Engineer: The target is a YolD-like family protein from Turicimonas muris.

Target sequence: MTGYEDAVKEASRFVAEKPLLDDHEVERINQILRDAIEFDDAVDLIIFEPDLHKSGGRVSRVTSRIKKIDETERKLVLENGRQIILENIIGIKTEDSSLDQVPW

Starting antibody Fv, numbered sequentially along each chain: VH: QVQLQQSGAELVKPGASVKLSCTPSGFTLTNLWVQWVKQRPEQGLEWIGRIDAKDGDTKYDPKFQGKATITADTSSNTAYLQLSSLTSEDTAVYYCASTNDSDNSLNIFYYWGQGTTVTVSS VL: DIEMTQSPSSLGVSVGEKVTMSCKSSQNLLDSLDNINLLAWYQQKPGQSPKLLIYWASTRASGVPDRFTGTGSGTDFTLTISSVKAEDLAVYYCQQALISPFTFGAGTKLELK

In silico complex, binder last:
Amino acid sequence: MTGYEDAVKEASRFVAEKPLLDDHEVERINQILRDAIEFDDAVDLIIFEPDLHKSGGRVSRVTSRIKKIDETERKLVLENGRQIILENIIGIKTEDSSLDQVPW
Amino acid sequence: QVQLQQSGAELVKPGASVKLSCTPSGFTLTNLWVQWVKQRPEQGLEWIGRIDAKDGDTKYDPKFQGKATITADTSSNTAYLQLSSLTSEDTAVYYCASTNDSDNSLNIFYYWGQGTTVTVSS
Amino acid sequence: DIEMTQSPSSLGVSVGEKVTMSCKSSQNLLDSLDNINLLAWYQQKPGQSPKLLIYWASTRASGVPDRFTGTGSGTDFTLTISSVKAEDLAVYYCQQALISPFTFGAGTKLELK
Repeated sequence: MTGYEDAVKEASRFVAEKPLLDDHEVERINQILRDAIEFDDAVDLIIFEPDLHKSGGRVSRVTSRIKKIDETERKLVLENGRQIILENIIGIKTEDSSLDQVPW
Repeated sequence: QVQLQQSGAELVKPGASVKLSCTPSGFTLTNLWVQWVKQRPEQGLEWIGRIDAKDGDTKYDPKFQGKATITADTSSNTAYLQLSSLTSEDTAVYYCASTNDSDNSLNIFYYWGQGTTVTVSS
Repeated sequence: DIEMTQSPSSLGVSVGEKVTMSCKSSQNLLDSLDNINLLAWYQQKPGQSPKLLIYWASTRASGVPDRFTGTGSGTDFTLTISSVKAEDLAVYYCQQALISPFTFGAGTKLELK
């Protein structure tokens, strides 16, 4: 077994609690989303999915361009049509960011 | 059972415009994302862009910006690709392809039309 | 743009042989939210439009024979035909569906010896 290779293969992981974001982090995420739509930039999103049985959930990374923000349904629509609840976006990385800026 | 019927071959002069059509059968256009793909001999397949016929939202490969205009007419259940300022580089077969908005893989091309040959000659 | 590199460009085989062809992407195609690879394979026979064979790297489209198998993840993908039939003469294209523009490989042409 190559332990580092196995750890690198995992694209998501379980966390015990939903990561908390302060107002500055939320505003940063919102600004990057607006910019990505305006300039048609791809972004890496860090998404929290609550677990049905535990207080925590799964944190995953997805890369996409953004089709739109649906303010009425409070969802982000990715360019493949996938819909993400806005409150579950806990991080965002642009092309200039490193992986060590990921909150987990 | 989904069939995408495309308009017939076009022989056009340089500098003109042409408008190609794509009509699904078995589906209502507003349930589809309609994709357009160009194929030149020896050049393979190039994605041009798509339209979400439900909301009219379009997306293009930047190299087709200004060349291609994708529209949808829900009353006629037909999507269109308009090509402007035609040159010999636009001589190709143009395909429409569809995806279903009920699937999170909307940029996988499940169904293809038969293709429309556009020939640009003087 | 995500580059899609297919190899070989052409491949000569006999009926009944196992065929393997490669598709490599310049970027990771895994969508970890759904744990799917956004990679499709198409078959295009002479004079015909492309036909979807495999989506999500490994899922056969409806009506595709089980001799066609897609494997791979991330950046490295493989299409395998376990026992080639004469009707499999075609160009095979891979396509990434992760980030627009949705790019295709240059194709692998399958020819009978």

Analyst: All structures and binding outcomes here come from computation, not measurement.

Engineer: The first mutant changes light serine 100 to lysine. In CDR-L3, the serine hydrogen-bonds to the target's Arg65 and Glu79 through both backbone and side chain. What happens?

Analyst: Predicted affinity falls sharply, and the complex cannot be modelled reliably. Lysine is probably too long for the serine's close-range bonds, and it brings positive charge toward Arg65.

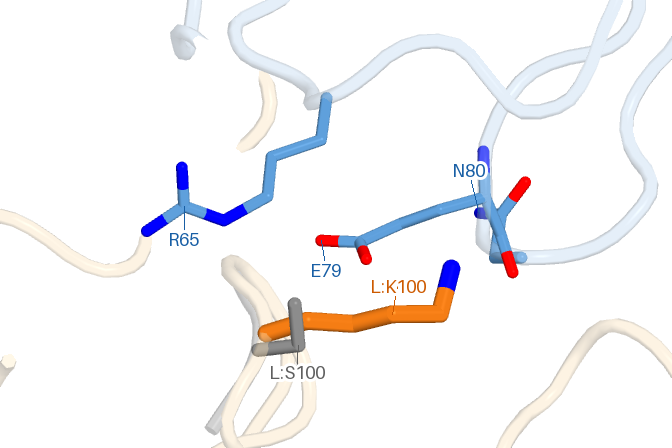
Light serine 100 to lysine, overlaid on the earlier pose by Arg65, Glu79 and Asn80, with the old side chain gray, the new one orange and target residues blue. Each close-up shows one of several predicted models, with close polar atoms joined by dashes; some don't hold up in repeat predictions, and the text doesn't count them.

Engineer: What about light aspartate 31 to isoleucine? This CDR-L1 residue only grazes the target's Val62, Asn80 and Arg82.

Analyst: Predicted affinity is much lower, with no dependable binding arrangement. Such faint contacts don't explain the loss. The aspartate may shape its loop or complement the charge of Arg82.

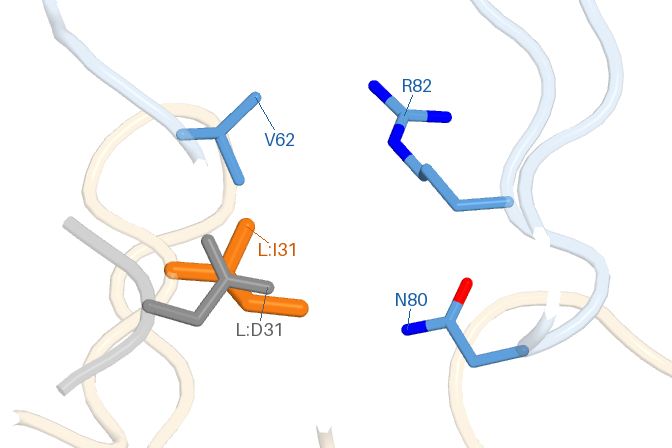
Light aspartate 31 to isoleucine, with target Val62, Asn80 and Arg82.

Engineer: Next door, light Ser32 rests against target Ala11 and hydrogen-bonds to the backbone of Arg61. How does serine 32 to arginine fare?

Analyst: Predicted affinity is about the same. Arginine keeps the Ala11 contact but loses the hydrogen bond, while heavy Asp57 gains a salt bridge to target Lys67. Those changes may offset each other. The starting design remains the running best.

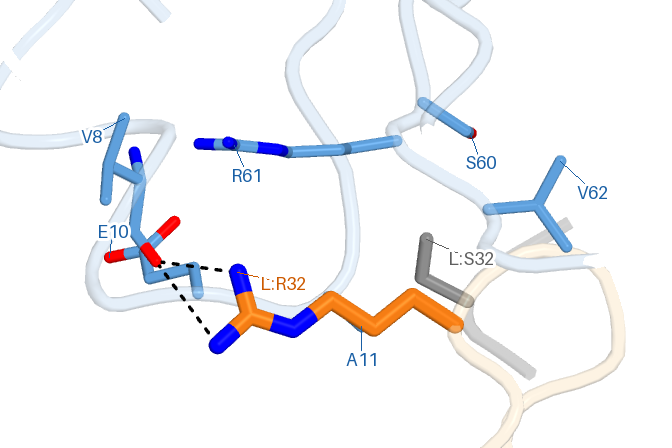
Light serine 32 to arginine, near target Glu10, Ala11 and Arg61.

Engineer: Take heavy asparagine 104 to leucine together with light serine 100 to glutamine. The asparagine, in CDR-H3, lies against target Arg82 and makes a backbone hydrogen bond to Asn80. The serine bonds to Arg65 and Glu79.

Analyst: The pair is expected to reduce affinity greatly, and its placement is uncertain. Either swap could be responsible, though glutamine, like lysine, may be too long for the serine's site.

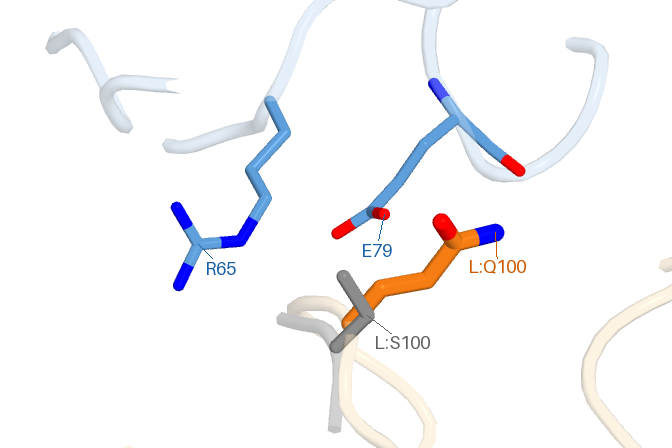
Light serine 100 to glutamine, overlaid on the earlier pose by target Arg65 and Glu79.

Engineer: And light aspartate 34 to valine with light phenylalanine 102 to serine? The aspartate forms a salt bridge with target Arg82, and the ring sits against Glu79.

Analyst: Predicted affinity drops steeply, leaving no trustworthy model of the complex. Valine cannot pair with a charge, and serine offers far less surface than a ring. Both losses could matter.

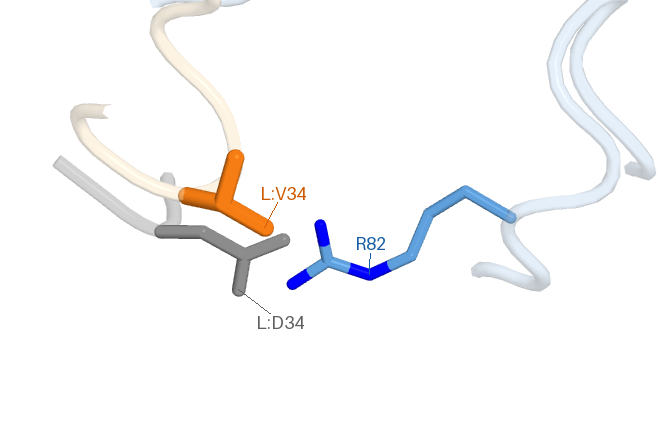
Light aspartate 34 to valine, overlaid on the earlier pose by target Arg82.

Engineer: In CDR-H3, heavy Leu106 contacts target Asn80. What does leucine 106 to tyrosine do?

Analyst: Predicted affinity rises, and this mutant becomes the running best. Tyrosine holds on to Asn80 and also reaches Gly81. Glycine has no side chain, so a flat ring can plausibly lie close to this target loop.

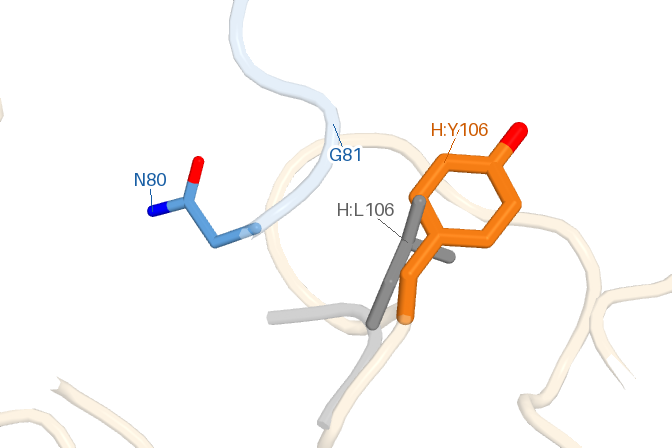
Heavy leucine 106 to tyrosine, with target Asn80 and Gly81.

Engineer: On that background, consider heavy aspartate 57 to glutamine plus light aspartate 34 to valine. The first, in CDR-H2, touches target Lys67, and the second pairs with Arg82.

Analyst: Predicted affinity is far lower, and no reliable pose emerges. Each swap removes a negative charge beside a positive target residue. Both mutants carrying light Val34 fare badly, which casts suspicion on it, but neither isolates it.

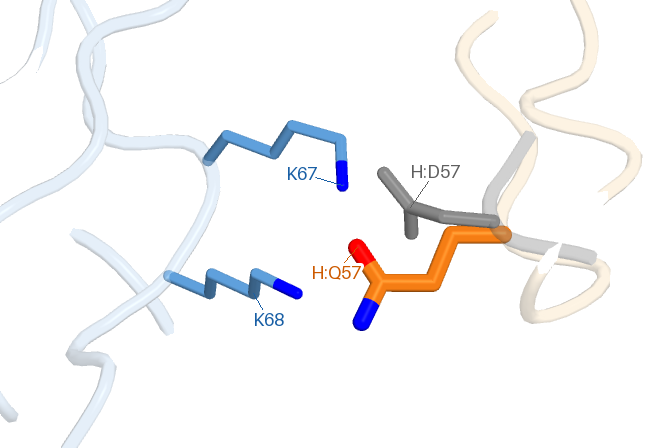
Heavy aspartate 57 to glutamine, overlaid on the earlier pose by target Lys67 and Lys68.

Engineer: What about light leucine 38 to phenylalanine and light leucine 98 to histidine? Leu38 has no consistent target contact, and Leu98 just brushes the target's Thr63 and Glu79.

Analyst: Together they are expected to enhance affinity, so both join the running best. Phe38 makes slight contact with target Asn80, His98 brushes the same residues as before, and light Asp34 now lies against Arg82 as well as pairing with it. The rings may help seat neighboring loops, though neither can claim the gain alone.

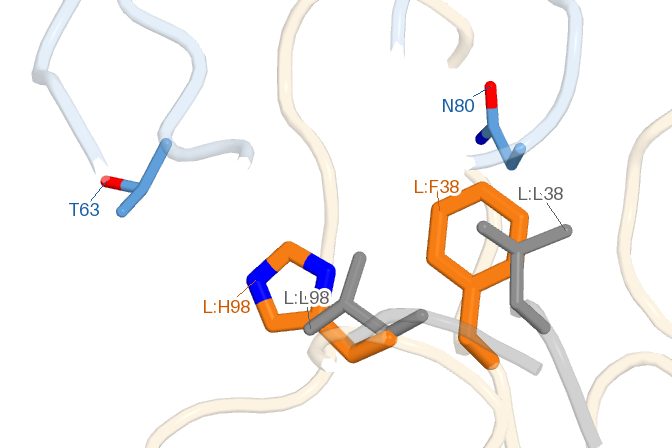
Light leucine 98 to histidine and leucine 38 to phenylalanine, with target Thr63 and Asn80.

Engineer: Light Leu33 nestles among the target's Ile47, Glu49, Val62, Arg82 and Ile84. How does leucine 33 to arginine do?

Analyst: Predicted affinity falls a long way, and the binding geometry becomes uncertain. This patch of target strands is largely hydrophobic. Arginine would probably bury a charge there, close to Arg82, at a cost that Glu49 cannot repay.

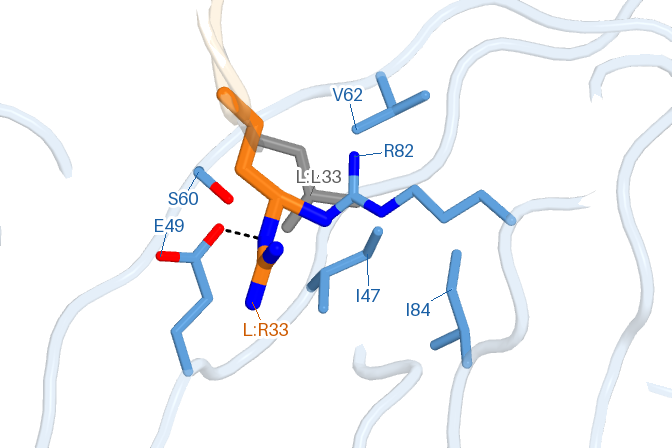
Light leucine 33 to arginine, among target Ile47, Glu49, Val62, Arg82 and Ile84.

Engineer: Now heavy tryptophan 33 to glutamine, with heavy tyrosine 106 to leucine. The tryptophan, in CDR-H1, spans the target's Lys67, Glu79, Asn80 and Gly81. The tyrosine contacts Asn80 in the running best.

Analyst: Predicted affinity is much lower. Gln33 only skims Lys67, while Leu106 touches Asn80 and Gly81. Losing the tryptophan's broad face probably matters, but this mutant also undoes a favorable swap, so the blame can't be divided.

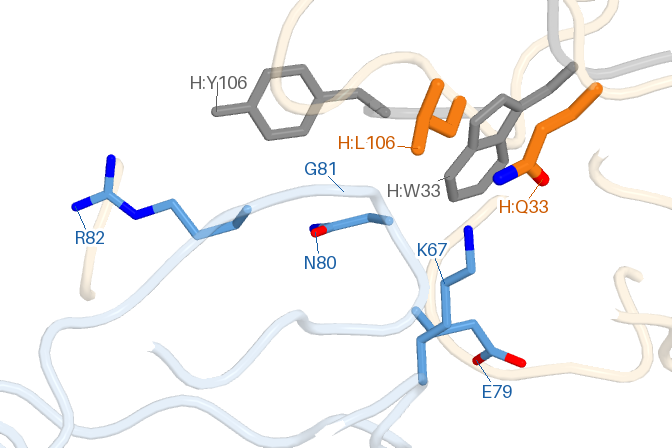
Heavy tryptophan 33 to glutamine and tyrosine 106 to leucine, with target Lys67, Glu79, Asn80 and Gly81.

Engineer: Light Asp31 now has only a glancing contact with target Val62. What comes of aspartate 31 to alanine?

Analyst: That is expected to reduce affinity severely. Alanine makes no lasting target contact, yet there was little to lose. Since small alanine and bulky isoleucine both suffer, crowding is an unlikely common cause. The carboxylate itself seems to matter, perhaps by organizing CDR-L1.

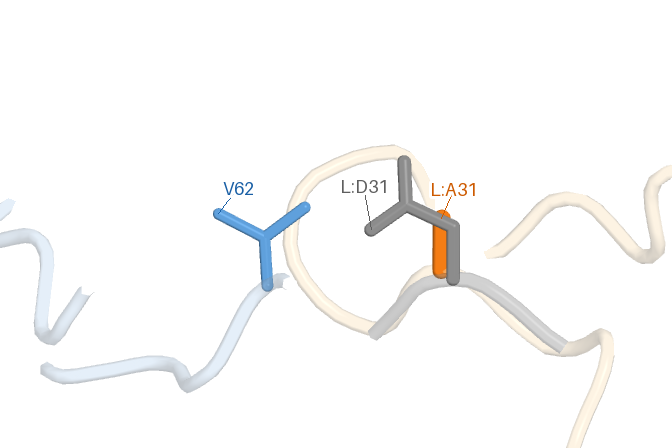
Light aspartate 31 to alanine, with target Val62.

Engineer: Suppose we combine heavy serine 105 to asparagine and light serine 100 to glutamate. Ser105 makes no regular target contact, while Ser100 has its bonds to the target's Arg65 and Glu79.

Analyst: Predicted affinity plunges, and the pose is unresolved. The heavy swap may contribute, but mutants with positive, neutral and negative replacements for light Ser100 have all lost heavily. Each replacement is longer than serine, which suggests size matters more than charge.

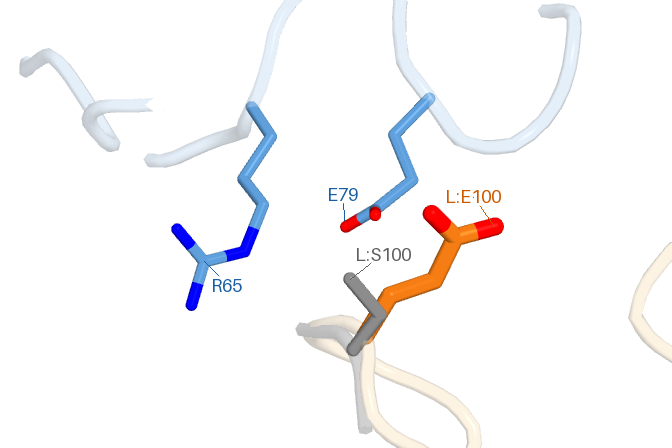
Light serine 100 to glutamate, overlaid on the earlier pose by target Arg65 and Glu79.

Engineer: How about light leucine 30 to phenylalanine with light serine 32 to glutamate? The leucine has no stable target contact. The serine meets target Ala11 and bonds to the Arg61 backbone.

Analyst: Predicted affinity is higher, and the running best takes both swaps. Glu32 keeps the hydrogen bond and lies along the target's Glu10, Ala11 and Arg61, while Phe30 grazes Glu10. Elsewhere, light His98 settles against Thr63, and heavy Asn107 regains a hydrogen bond to the Glu79 backbone. Wider coverage at this edge may explain the gain, which belongs to the pair.

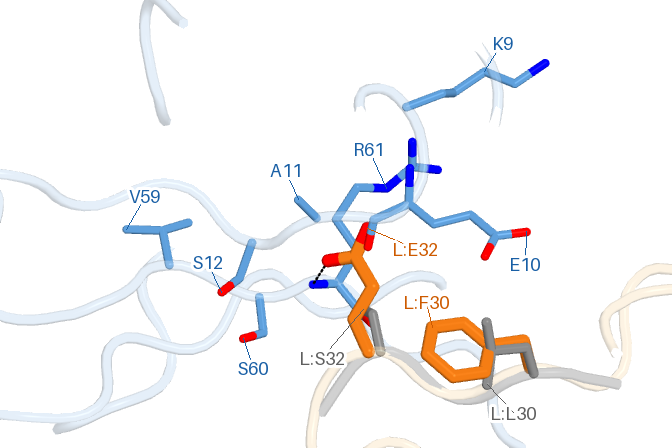
Light serine 32 to glutamate and leucine 30 to phenylalanine, with target Glu10, Ala11 and Arg61.

Engineer: Light Ile99 lies across the target's Thr63, Ser64 and Arg65. What about isoleucine 99 to leucine?

Analyst: Predicted affinity is essentially unchanged. Leucine keeps Thr63 and Ser64 and trades Arg65 for Ala42. Either hydrophobic shape seems to cover this surface adequately, and the running best keeps isoleucine.

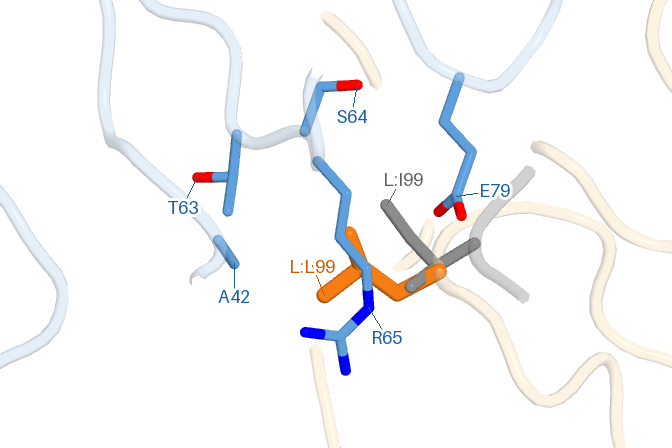
Light isoleucine 99 to leucine, with target Ala42, Thr63, Ser64 and Arg65.

Engineer: Then light phenylalanine 38 to valine and light histidine 98 to aspartate? The phenylalanine brushes target Asn80, and the histidine rests on Thr63.

Analyst: Predicted affinity falls, though not drastically. Val38 loses touch with the target, and Asp98 only skims Thr63 and Glu79. Heavy Asn107 also loses its bond to the Glu79 backbone, and light Ile99 loses Ser64. Smaller side chains may support the loops less well, and aspartate may repel Glu79.

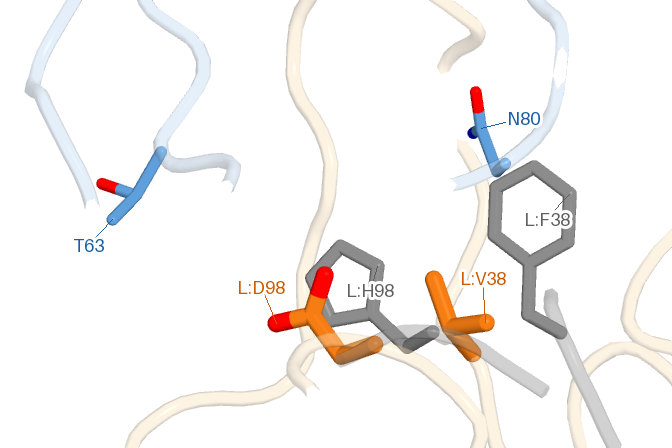
Light histidine 98 to aspartate and phenylalanine 38 to valine, with target Thr63 and Asn80.

Engineer: Consider heavy aspartate 55 to glutamate plus light phenylalanine 102 to tyrosine. The aspartate forms salt bridges with the target's Lys67 and Lys68, and the phenylalanine contacts Glu79.

Analyst: Predicted affinity holds about level, so neither swap is kept. Glu55 pairs only with Lys68, and Tyr102 still meets Glu79. Heavy Asp57 loses its Lys67 contact, and heavy Asn107 exchanges its Glu79 bond for contact with Asn80. Preserving the charge and the ring apparently lets the interface absorb these shifts.

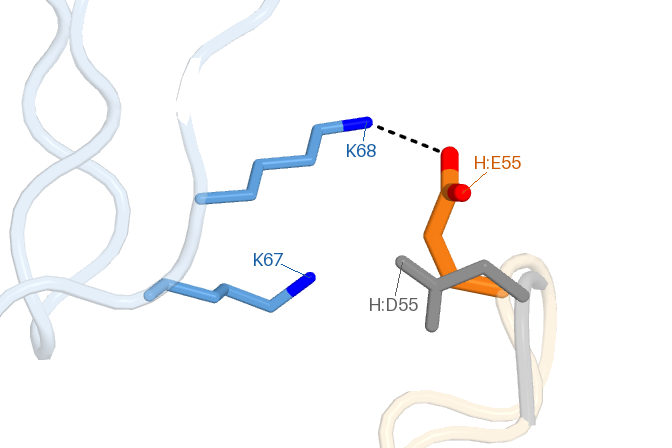
Heavy aspartate 55 to glutamate, with target Lys67 and Lys68.

Engineer: And light aspartate 34 to phenylalanine? The aspartate both leans on target Arg82 and forms a salt bridge with it.

Analyst: Predicted affinity is far lower, with no credible pose. A ring can stack on arginine, but here that seems no substitute for a charge pair. This single swap agrees with both valine mutants in pointing to a need for the carboxylate.

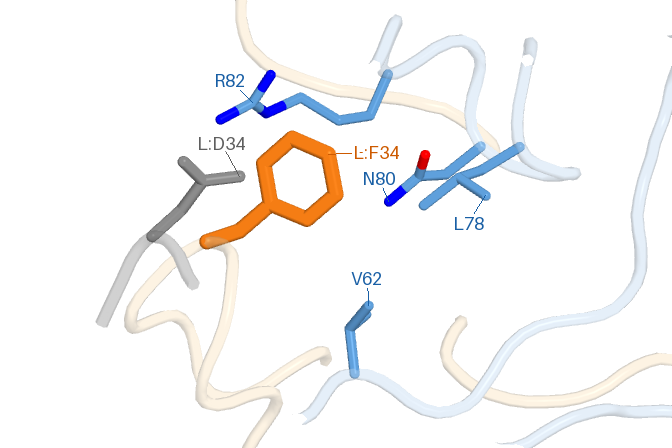
Light aspartate 34 to phenylalanine, overlaid on the earlier pose by target Val62, Asn80 and Arg82.

Engineer: Which design is best overall?

Analyst: The one combining heavy leucine 106 to tyrosine with the light swaps leucine 30 to phenylalanine, serine 32 to glutamate, leucine 38 to phenylalanine and leucine 98 to histidine. Its predicted affinity is far higher than the starting design's, and its interface is modelled with confidence.

Its sequence is: VH: QVQLQQSGAELVKPGASVKLSCTPSGFTLTNLWVQWVKQRPEQGLEWIGRIDAKDGDTKYDPKFQGKATITADTSSNTAYLQLSSLTSEDTAVYYCASTNDSDNSYNIFYYWGQGTTVTVSS VL: DIEMTQSPSSLGVSVGEKVTMSCKSSQNLFDELDNINFLAWYQQKPGQSPKLLIYWASTRASGVPDRFTGTGSGTDFTLTISSVKAEDLAVYYCQQAHISPFTFGAGTKLELK

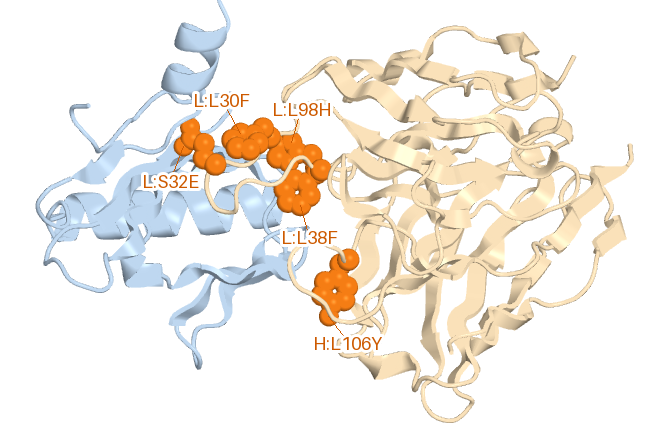
The whole final complex, with the target pale blue, the binder pale orange and side chains that differ from the start as orange spheres.

Engineer: So what does this target want from a binder?

Analyst: The predictions favor a preserved core: hydrophobic light Leu33 on the target's Ile47, Val62 and Ile84, acidic light Asp34 against Arg82, and small, polar light Ser100 at Arg65 and Glu79. Light Asp31 matters despite its scant contact. Heavy Trp33 covers the target loop from Glu79 to Gly81, and the acidic heavy Asp52, Asp55 and Asp57 face the patch formed by Lys67 and Lys68, though the evidence for these is less direct.

Around that core, they favor tyrosine at heavy 106 and, as pairs, light Phe38 with His98 and light Phe30 with Glu32. Leucine at light 99 is tolerated, as is heavy Glu55 with light Tyr102. They argue against arginine at light 33, hydrophobic replacements at light 31 or 34, long side chains at light 100, and shrinking the aromatic residues that line the interface.